A site that mixes exposed strand edges, charged side chains and small nonpolar patches poses a chemical problem: a binder must cover the greasy parts while compensating the polar groups it pulls out of water. Here that site belongs to a bacterial peptidase A2 domain-containing protein.

Target sequence: MPQLEFEYQFNYRPFVLETASQKTLTPPFPVIEIALAHNDLTRTALALIDSGSTFSLFSRELADVLGIEVLQGRVQKLSTLGGPLLAYGHEIDLEITPNLHYKTEVLFSEYPIPRNLLGHNGFLDRVAVALRSKYGLIYLHPEI

Starting minibinder, 72 residues: MKRVRLIEDIIIIYDEENLDNPDDYEYELHFLDKDGEEIDSEDEDDYTIVYTKLTDKNGKVVAKTISTYEVD

Predicted complex (target, then binder):
């Protein structure tokens, strides 16, 4: 069998979680910087690679700054620890690197969420990912 | 095409137990300059803070986000 080759490499990175009573910096997690584009507007975001999620999920404010009418997307009800969360499906241009970008459907939450997620549909079904948590390394290869 | 890059993203959730009825909350979005002064979105420049706030029906702030952007 041919050896797996991975075109791209990223590092694990921490992110900040805050509640009313505390501010917490997480351990480094497989969080990468990606870009979303819509109608000639482009914004980058940090997102956790999450093999436990069916869909990619981004926060409401990211959609707003991209000029996306969030509530006009196809509604999806998600269960969270804080209760039900409505999210809305929209087609966007996802850019993982300048040389790896494509149109895909993602969900935008109705309200702020603690972290953006890259899930199976439209991300993990388009790329091969290897996580080397001991070394804080992420390898990624296009399969599209 | 100008790329606007996220350089800091802070999310504060004060009371997650009250986020179960979407019709009970008011959502606000504000663009701020580097000095924290509110600007219109068309006046966004090299360094912009996008601030959001979610408020319940009693006027209690239940979530905030602060996203800092820079033009590449």
């Amino acid at each position: 069998m041919p050896q797996l080759e991975f075109e791209y490499q990223f590092n694990y990175r921490p992110f900040v979680l805050e509640t009313a009573s505390q501010k917490t910096l997480t351990p480094p997690f497989p969080v990468i910087e990606i870009a979303l584009a819509h109608n000639d507007l482009t914004r980058t975001a940090l997102a956790l690679i999450d093999s436990g999620s069916t869909f990619s999920l981004f926060s409401r404010e990211l959609a707003d700054v991209l000029g996306i009418e969030v509530l006009q997307g196809r509604v999806q009800k998600l269960s969270t620890l804080g209760g039900p969360l409505l999210a809305y499906g929209h087609e966007i241009d996802l850019e993982i690197t300048p040389n790896l970008h494509y149109k895909t459907e993602v969900l935008f939450s109705e309200y702020p969420i603690p972290r953006n997620l890259l899930g199976h549909n439209g991300f993990l079904d388009r790329v091969a990912v290897a996580l080397r948590s001991k070394y804080g390394l992420i390898y990624l290869h296009p399969e599209i | 095409m100008k790329r606007v890059r996220l350089i800091e993203d802070i999310i504060i959730i004060y009371d997650e137990e009250n986020l179960d009825n979407p019709d009970d909350y008011e959502y606000e979005l504000h663009f701020l300059d580097k000095d924290g002064e509110e600007i219109d979105s068309e006046d966004e420049d090299d360094y912009t803070i996008v601030y959001t706030k979610l408020t319940d029906k009693n006027g209690k702030v239940v979530a905030k986000t602060i996203s800092t952007y820079e033009v590449d």

All structures and binding effects described here come from computation, and none has been measured. Each variant mutates the incumbent, the best binder so far.

## Variant 1

What follows from M to T at position 1 and I to F at position 11? M1 grazes target D40 and T42, while I11 rests on target I113 and P114.

Prediction: Modelled affinity is higher, and both mutations are kept. T1 rests on target D40, while F11 adds target P112 and a backbone hydrogen bond with target E18. The ring may cover the proline-rich loop more fully, though neither mutation is isolated.

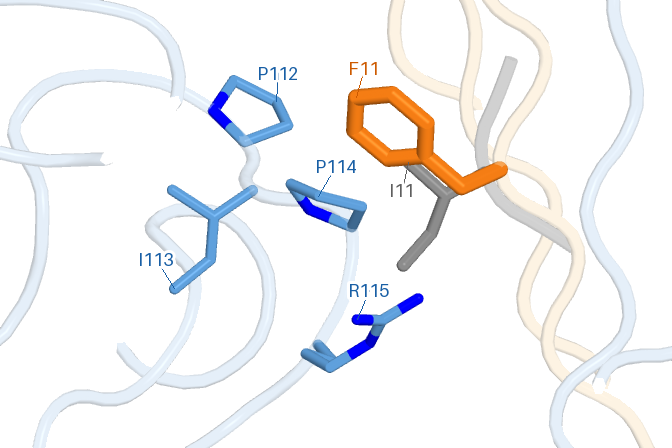
I to F at position 11, with the old side chain gray, the new one orange, and target P112, I113, P114 and R115 blue. Dashes in these pictures mark polar contacts in a single prediction; the discussion ignores those that don't recur across predictions.

## Variant 2

Binder T1, I12 and Y14 contact target D40, E18 and A20, respectively. What about T to S at position 1, I to Q at position 12 and Y to W at position 14?

Prediction: The variant scores far below the incumbent and has no reliable placement. Disturbed strand pairing near target E18 is one possible cause.

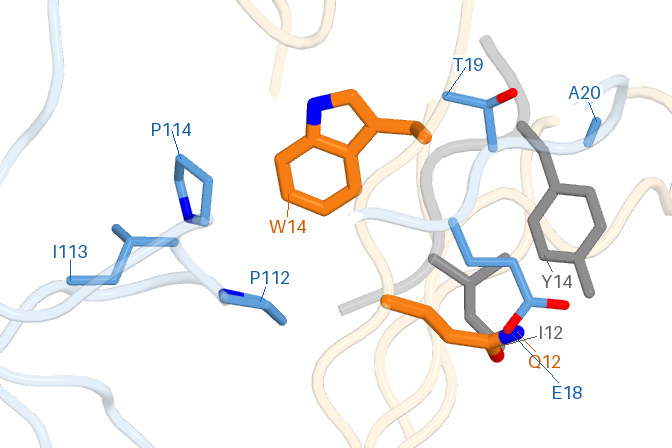
I to Q at position 12 and Y to W at position 14, near target E18, T19 and A20.

## Variant 3

In the binder's second strand, F31 lies against target V65. What does F to E at position 31 do?

Prediction: It outperforms the incumbent in silico and is carried forward. E31 only brushes target R43 and V65, but a carboxylate plausibly suits the nearby arginine. Binder K2 also gains a backbone hydrogen bond with target D40, while binder E44 loses its salt bridge to target R43.

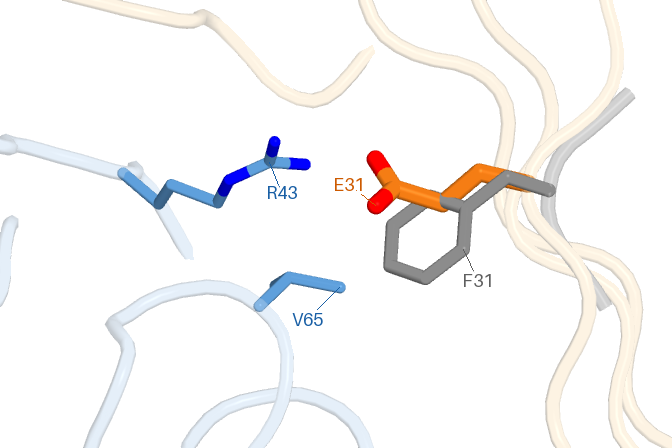
F to E at position 31, beside target R43 and V65.

## Variant 4

How do I to K at position 10 and L to I at position 29 fare? I10 skims target E18, and L29 sits on the target helix at E61 and D64.

Prediction: Expected affinity is far lower, with no dependable pose. Isoleucine branches close to the backbone and might fit the helix poorly, but either mutation could be responsible.

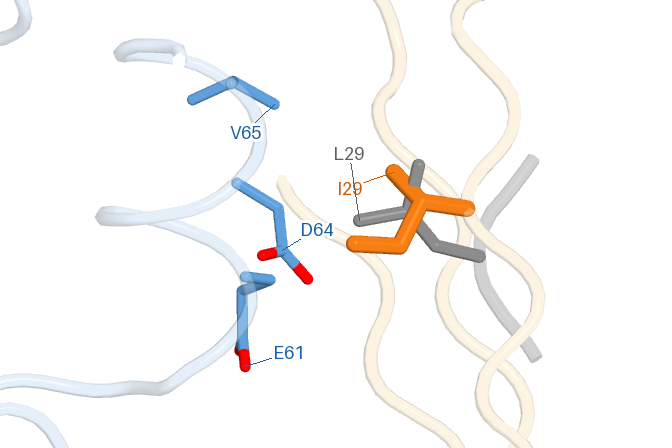
L to I at position 29, with target E61, D64 and V65.

## Variant 5

What if I to K at position 10 comes with E to F at position 44 and S to N at position 67? I10 and S67 lightly touch target E18 and E61, respectively, and loop residue E44 has no stable partner.

Prediction: This variant scores above the incumbent and replaces it. N67 hydrogen-bonds to target E61, F44 grazes target R43, and K10 nears the like-charged target K23. The amide's reach may help, although its share is unknown. Lysine is tolerated here, which shifts suspicion in variant 4 toward I29.

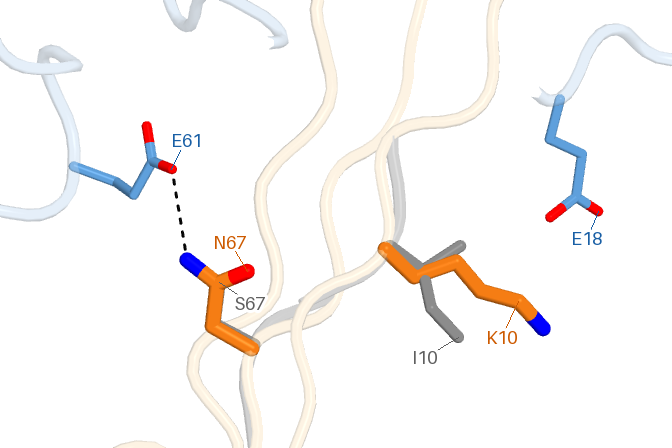
I to K at position 10 and S to N at position 67, with target E18 and E61.

## Variant 6

Binder L6 makes a backbone hydrogen bond to target T44 and contacts target A45, while I12 meets target E18. What comes of L to D at position 6 and I to R at position 12?

Prediction: The pair underperforms heavily in silico, leaving no trustworthy complex. Charging two nonpolar positions may unsettle the first strand.

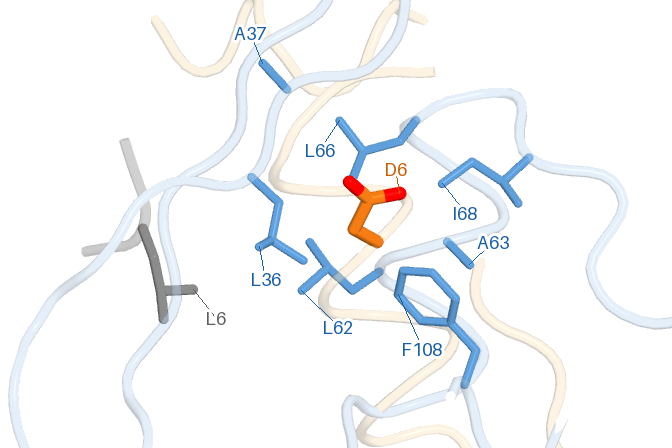
L to D at position 6, overlaid on the incumbent's pose, with target L36, L62 and L66.

## Variant 7

What about V to I at position 4 and L to Y at position 6? V4 pairs with the backbone of target T42 and T44 and leans on target R43, while L6 meets target T44 and A45.

Prediction: Computed affinity is much lower, and the placement is uncertain. Larger side chains may crowd the paired strands.

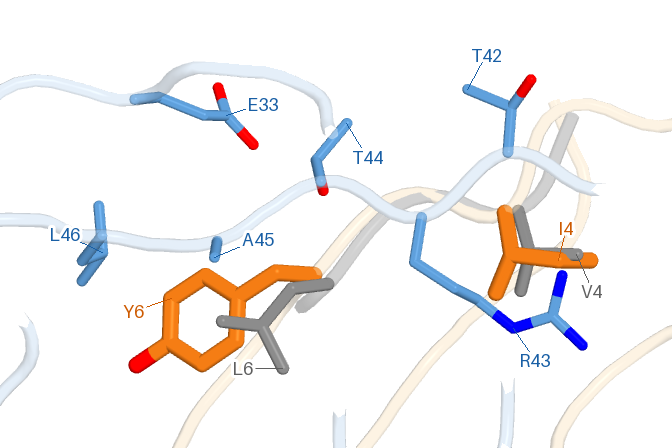
V to I at position 4 and L to Y at position 6, along target T42 to L46.

## Variant 8

Binder F11 covers target P112 to P114, and L29 contacts target E61 and D64. What happens with F to M at position 11 and L to F at position 29?

Prediction: The variant scores about level with the incumbent, which stays. M11 covers the same loop, and F29 shifts to target D64 and V65. Flexible methionine seems able to stand in for the ring.

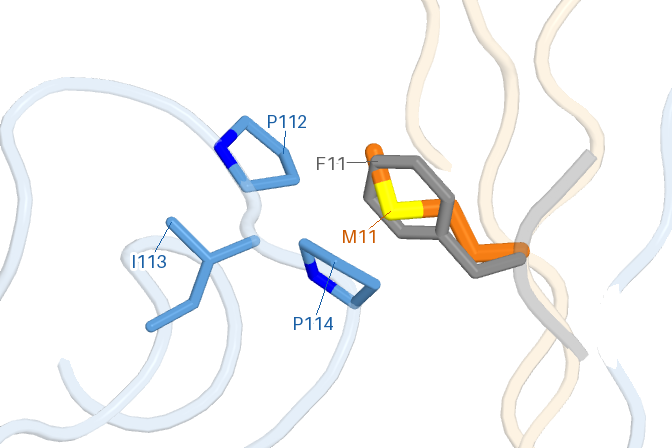
F to M at position 11, against target P112, I113 and P114.

## Variant 9

First-strand D9 makes only glancing contact with target L46. What is the effect of D to E at position 9?

Prediction: Modelled affinity is essentially unchanged, so D9 stays. E9 forms a salt bridge with target R115, perhaps offset by the cost of ordering and desolvating the longer side chain.

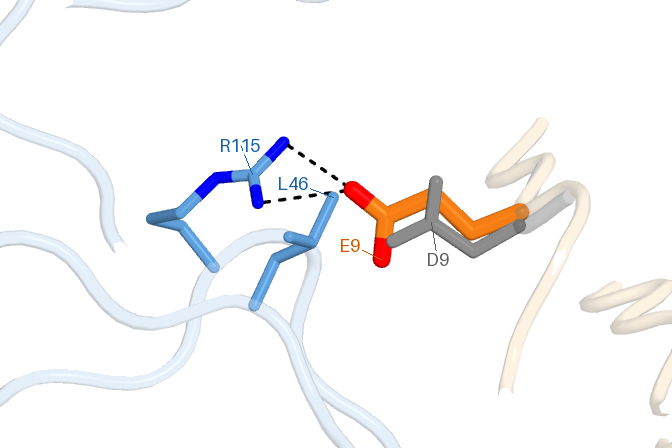
D to E at position 9, with target L46 and R115.

## Variant 10

How do F to I at position 11 and L to A at position 54 compare with the incumbent? F11 lies over target P112 to P114, and third-strand L54 against target Y111.

Prediction: They score far below it, without a convincing pose. Both shrink nonpolar side chains, probably leaving this target loop less covered.

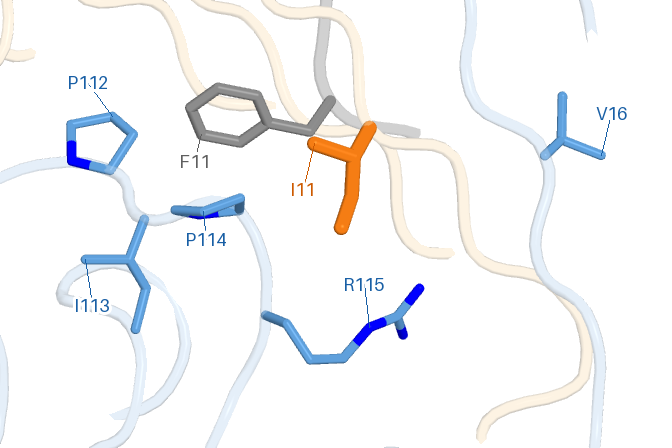
F to I at position 11, near target V16, P112, I113 and P114.

## Variant 11

Binder Y27 contacts target R60, Y111 and P112 and hydrogen-bonds to target D64, while L29 meets target E61 and D64. What follows from Y to S at position 27 and L to Y at position 29?

Prediction: Expected affinity falls steeply, and no clear binding mode emerges. Serine is likely too short to bridge helix and loop, though Y29 may also interfere.

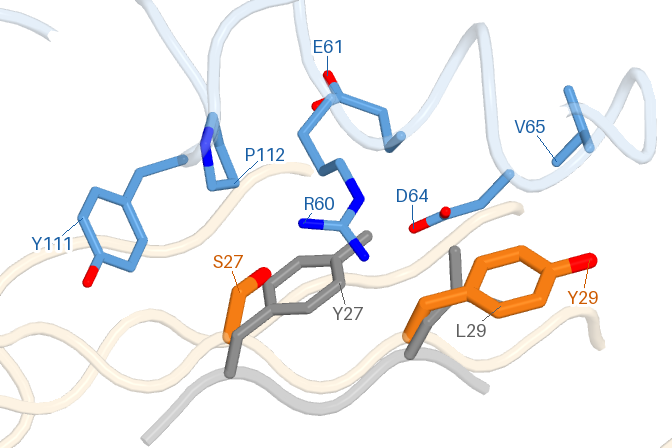
Y to S at position 27 and L to Y at position 29, with target R60, E61, D64 and Y111.

## Variant 12

What about K to I at position 2, R to D at position 3 and I to Y at position 13? K2 pairs with the backbone of target D40 and T42, and I13 with that of target E18 and A20. R3 touches target T42 and forms a salt bridge with target E95.

Prediction: The variant greatly underperforms in silico. I2 settles against target A35, T42 and T44, but D3 and Y13 find no lasting partners, and binder V4 loses its backbone pairing. Both ends of the strand seem disrupted, perhaps partly because aspartate repels target E95.

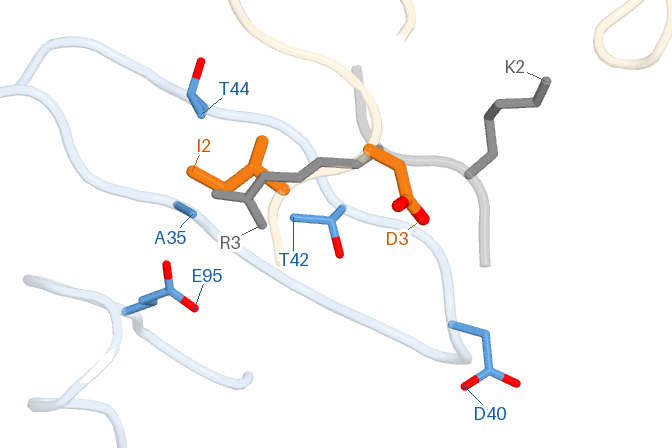
K to I at position 2 and R to D at position 3, with the old binder overlaid on the new pose near target D40, T42 and E95.

## Variant 13

In the incumbent, E31 now forms a salt bridge with target R43, and N67 hydrogen-bonds to target E61. What do E to D at position 31 and N to L at position 67 do?

Prediction: Computed affinity is far lower. D31 merely skims target V65, L67 meets target E61 without a hydrogen bond, and binder K2 loses its backbone pairing. Aspartate may be too short for the salt bridge, and leucine offers a carboxylate no donor.

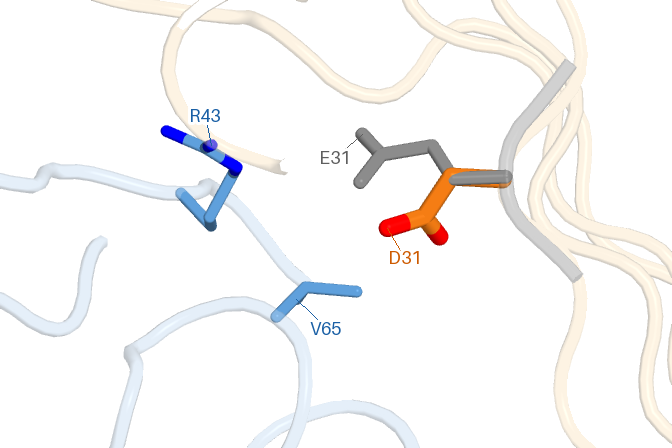
E to D at position 31, beside target R43 and V65.

## Variant 14

What happens with Y to L at position 25 and T to S at position 65? Loop residue Y25 rests on target Y111, and fourth-strand T65 on target P112.

Prediction: The pair outperforms the incumbent in silico, and both are kept. L25 retains contact with target Y111 and adds a backbone hydrogen bond to it. S65 only brushes target E61 and P112, while binder T52 gains contact with that proline. Smaller side chains may let the sheet settle closer.

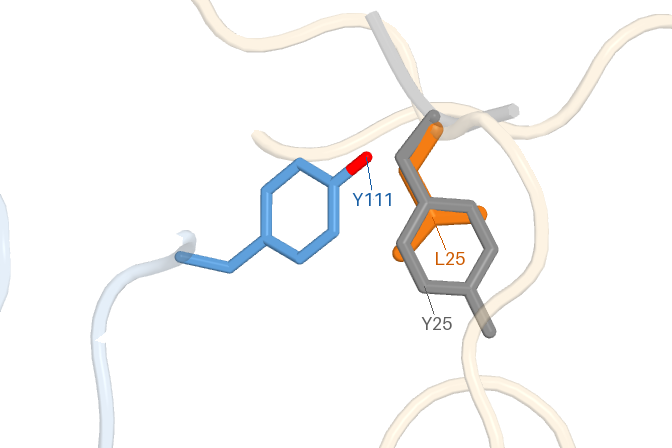
Y to L at position 25, beside target Y111.

## Variant 15

Binder K10 grazes target E18, I13 pairs with target E18 and A20, and helical D20 touches target G82. How do K to H at position 10, I to E at position 13 and D to N at position 20 fare?

Prediction: They score below the incumbent. H10 hydrogen-bonds to target E18 and the other contacts persist, so the contacts do not explain the decline.

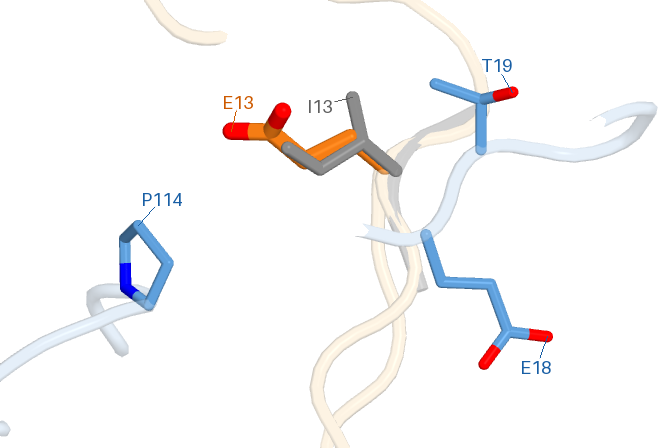
I to E at position 13, with target E18, T19 and P114.

## Variant 16

What comes of L to A at position 6, D to E at position 9 and L to A at position 54? L6 makes a backbone hydrogen bond to target T44, D9 skims target L46, and L54 covers target Y111 and P112.

Prediction: Modelled affinity is much lower, with no reliable pose. Since E9 alone is neutral in variant 9, trimming one or both leucines is the likelier cause.

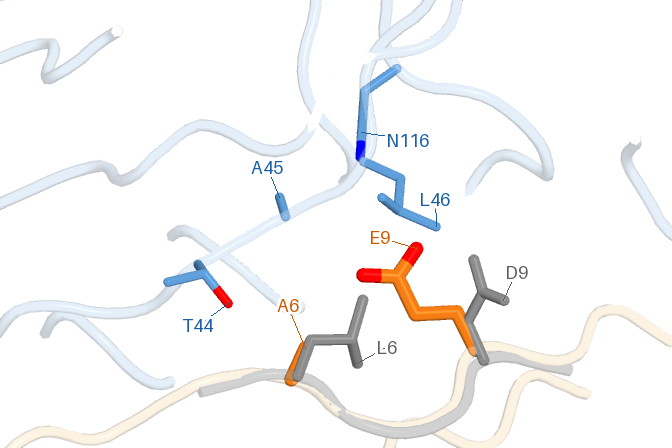
L to A at position 6 and D to E at position 9, overlaid on the incumbent's pose near target T44, A45 and L46.

## Variant 17

Binder R5 lightly touches target E33 and T44, P22 rests on target Y111, and F44 grazes target R43. What about R to W at position 5, P to Y at position 22 and F to L at position 44?

Prediction: The variant scores far below the incumbent and cannot be placed with confidence. Losing proline might loosen the binder's loop, but the three effects are inseparable.

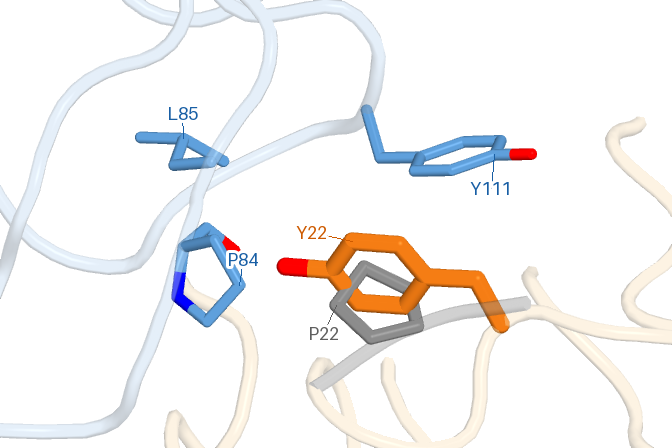
P to Y at position 22, overlaid on the incumbent's pose near target P84, L85 and Y111.

## Variant 18

What follows from Y to Q at position 14 and L to I at position 29? Y14 lies against target A20, and L29 against target E61 and D64.

Prediction: Expected affinity is far lower. Q14 hardly reaches target A20, while I29 keeps both contacts. Lost aromatic packing may matter, but I29 also appears in variant 4 and remains suspect.

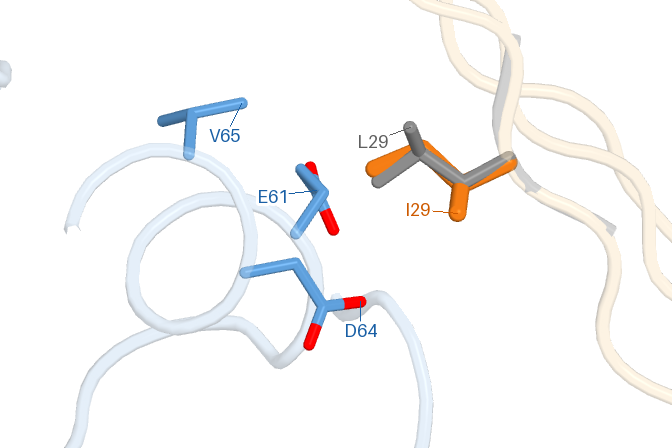
L to I at position 29, with target E61, D64 and V65.

## The resulting design

Variant 14 is the best overall, with predicted affinity far higher than the starting design's and a confidently modelled interface. It carries T1, K10, F11, L25, E31, F44, S65 and N67.

Final sequence: TKRVRLIEDKFIIYDEENLDNPDDLEYELHELDKDGEEIDSEDFDDYTIVYTKLTDKNGKVVAKSINTYEVD

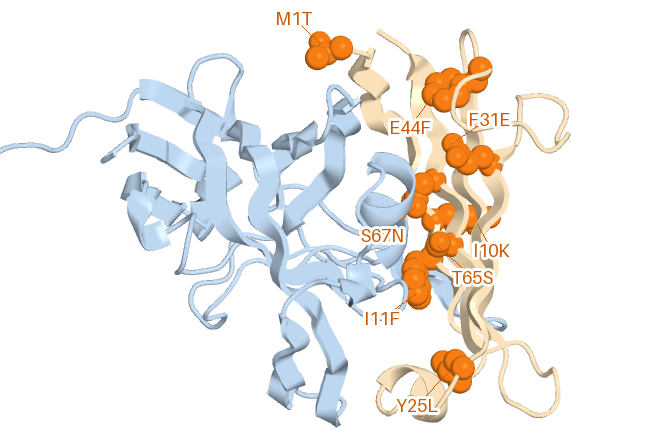
The whole final complex, with the target pale blue, the binder pale orange and side chains that differ from the start as orange spheres.

The predictions favor a first strand that pairs with the target twice: binder K2 and V4 along target D40 to T44, and binder I13 with target E18 and A20. They also favor nonpolar cover for target Y111 to P114, supplied by a large side chain at binder position 11 (phenylalanine, or possibly methionine) together with P22, L25 and L54. Binder Y27 links that loop to the target helix, with L29 alongside. Around these contacts, the preferred polar partners are binder R3 for target E95, binder E31 for target R43 and binder N67 for target E61.

Of the retained mutations, only E31 is tested alone, and the cautions likewise rest on combined mutations. The predictions argue against replacing binder L6 or I12 to Y14, shrinking Y27 or L54, shortening E31, or placing isoleucine at position 29. An extra salt bridge or hydrogen bond does not by itself ensure higher predicted affinity.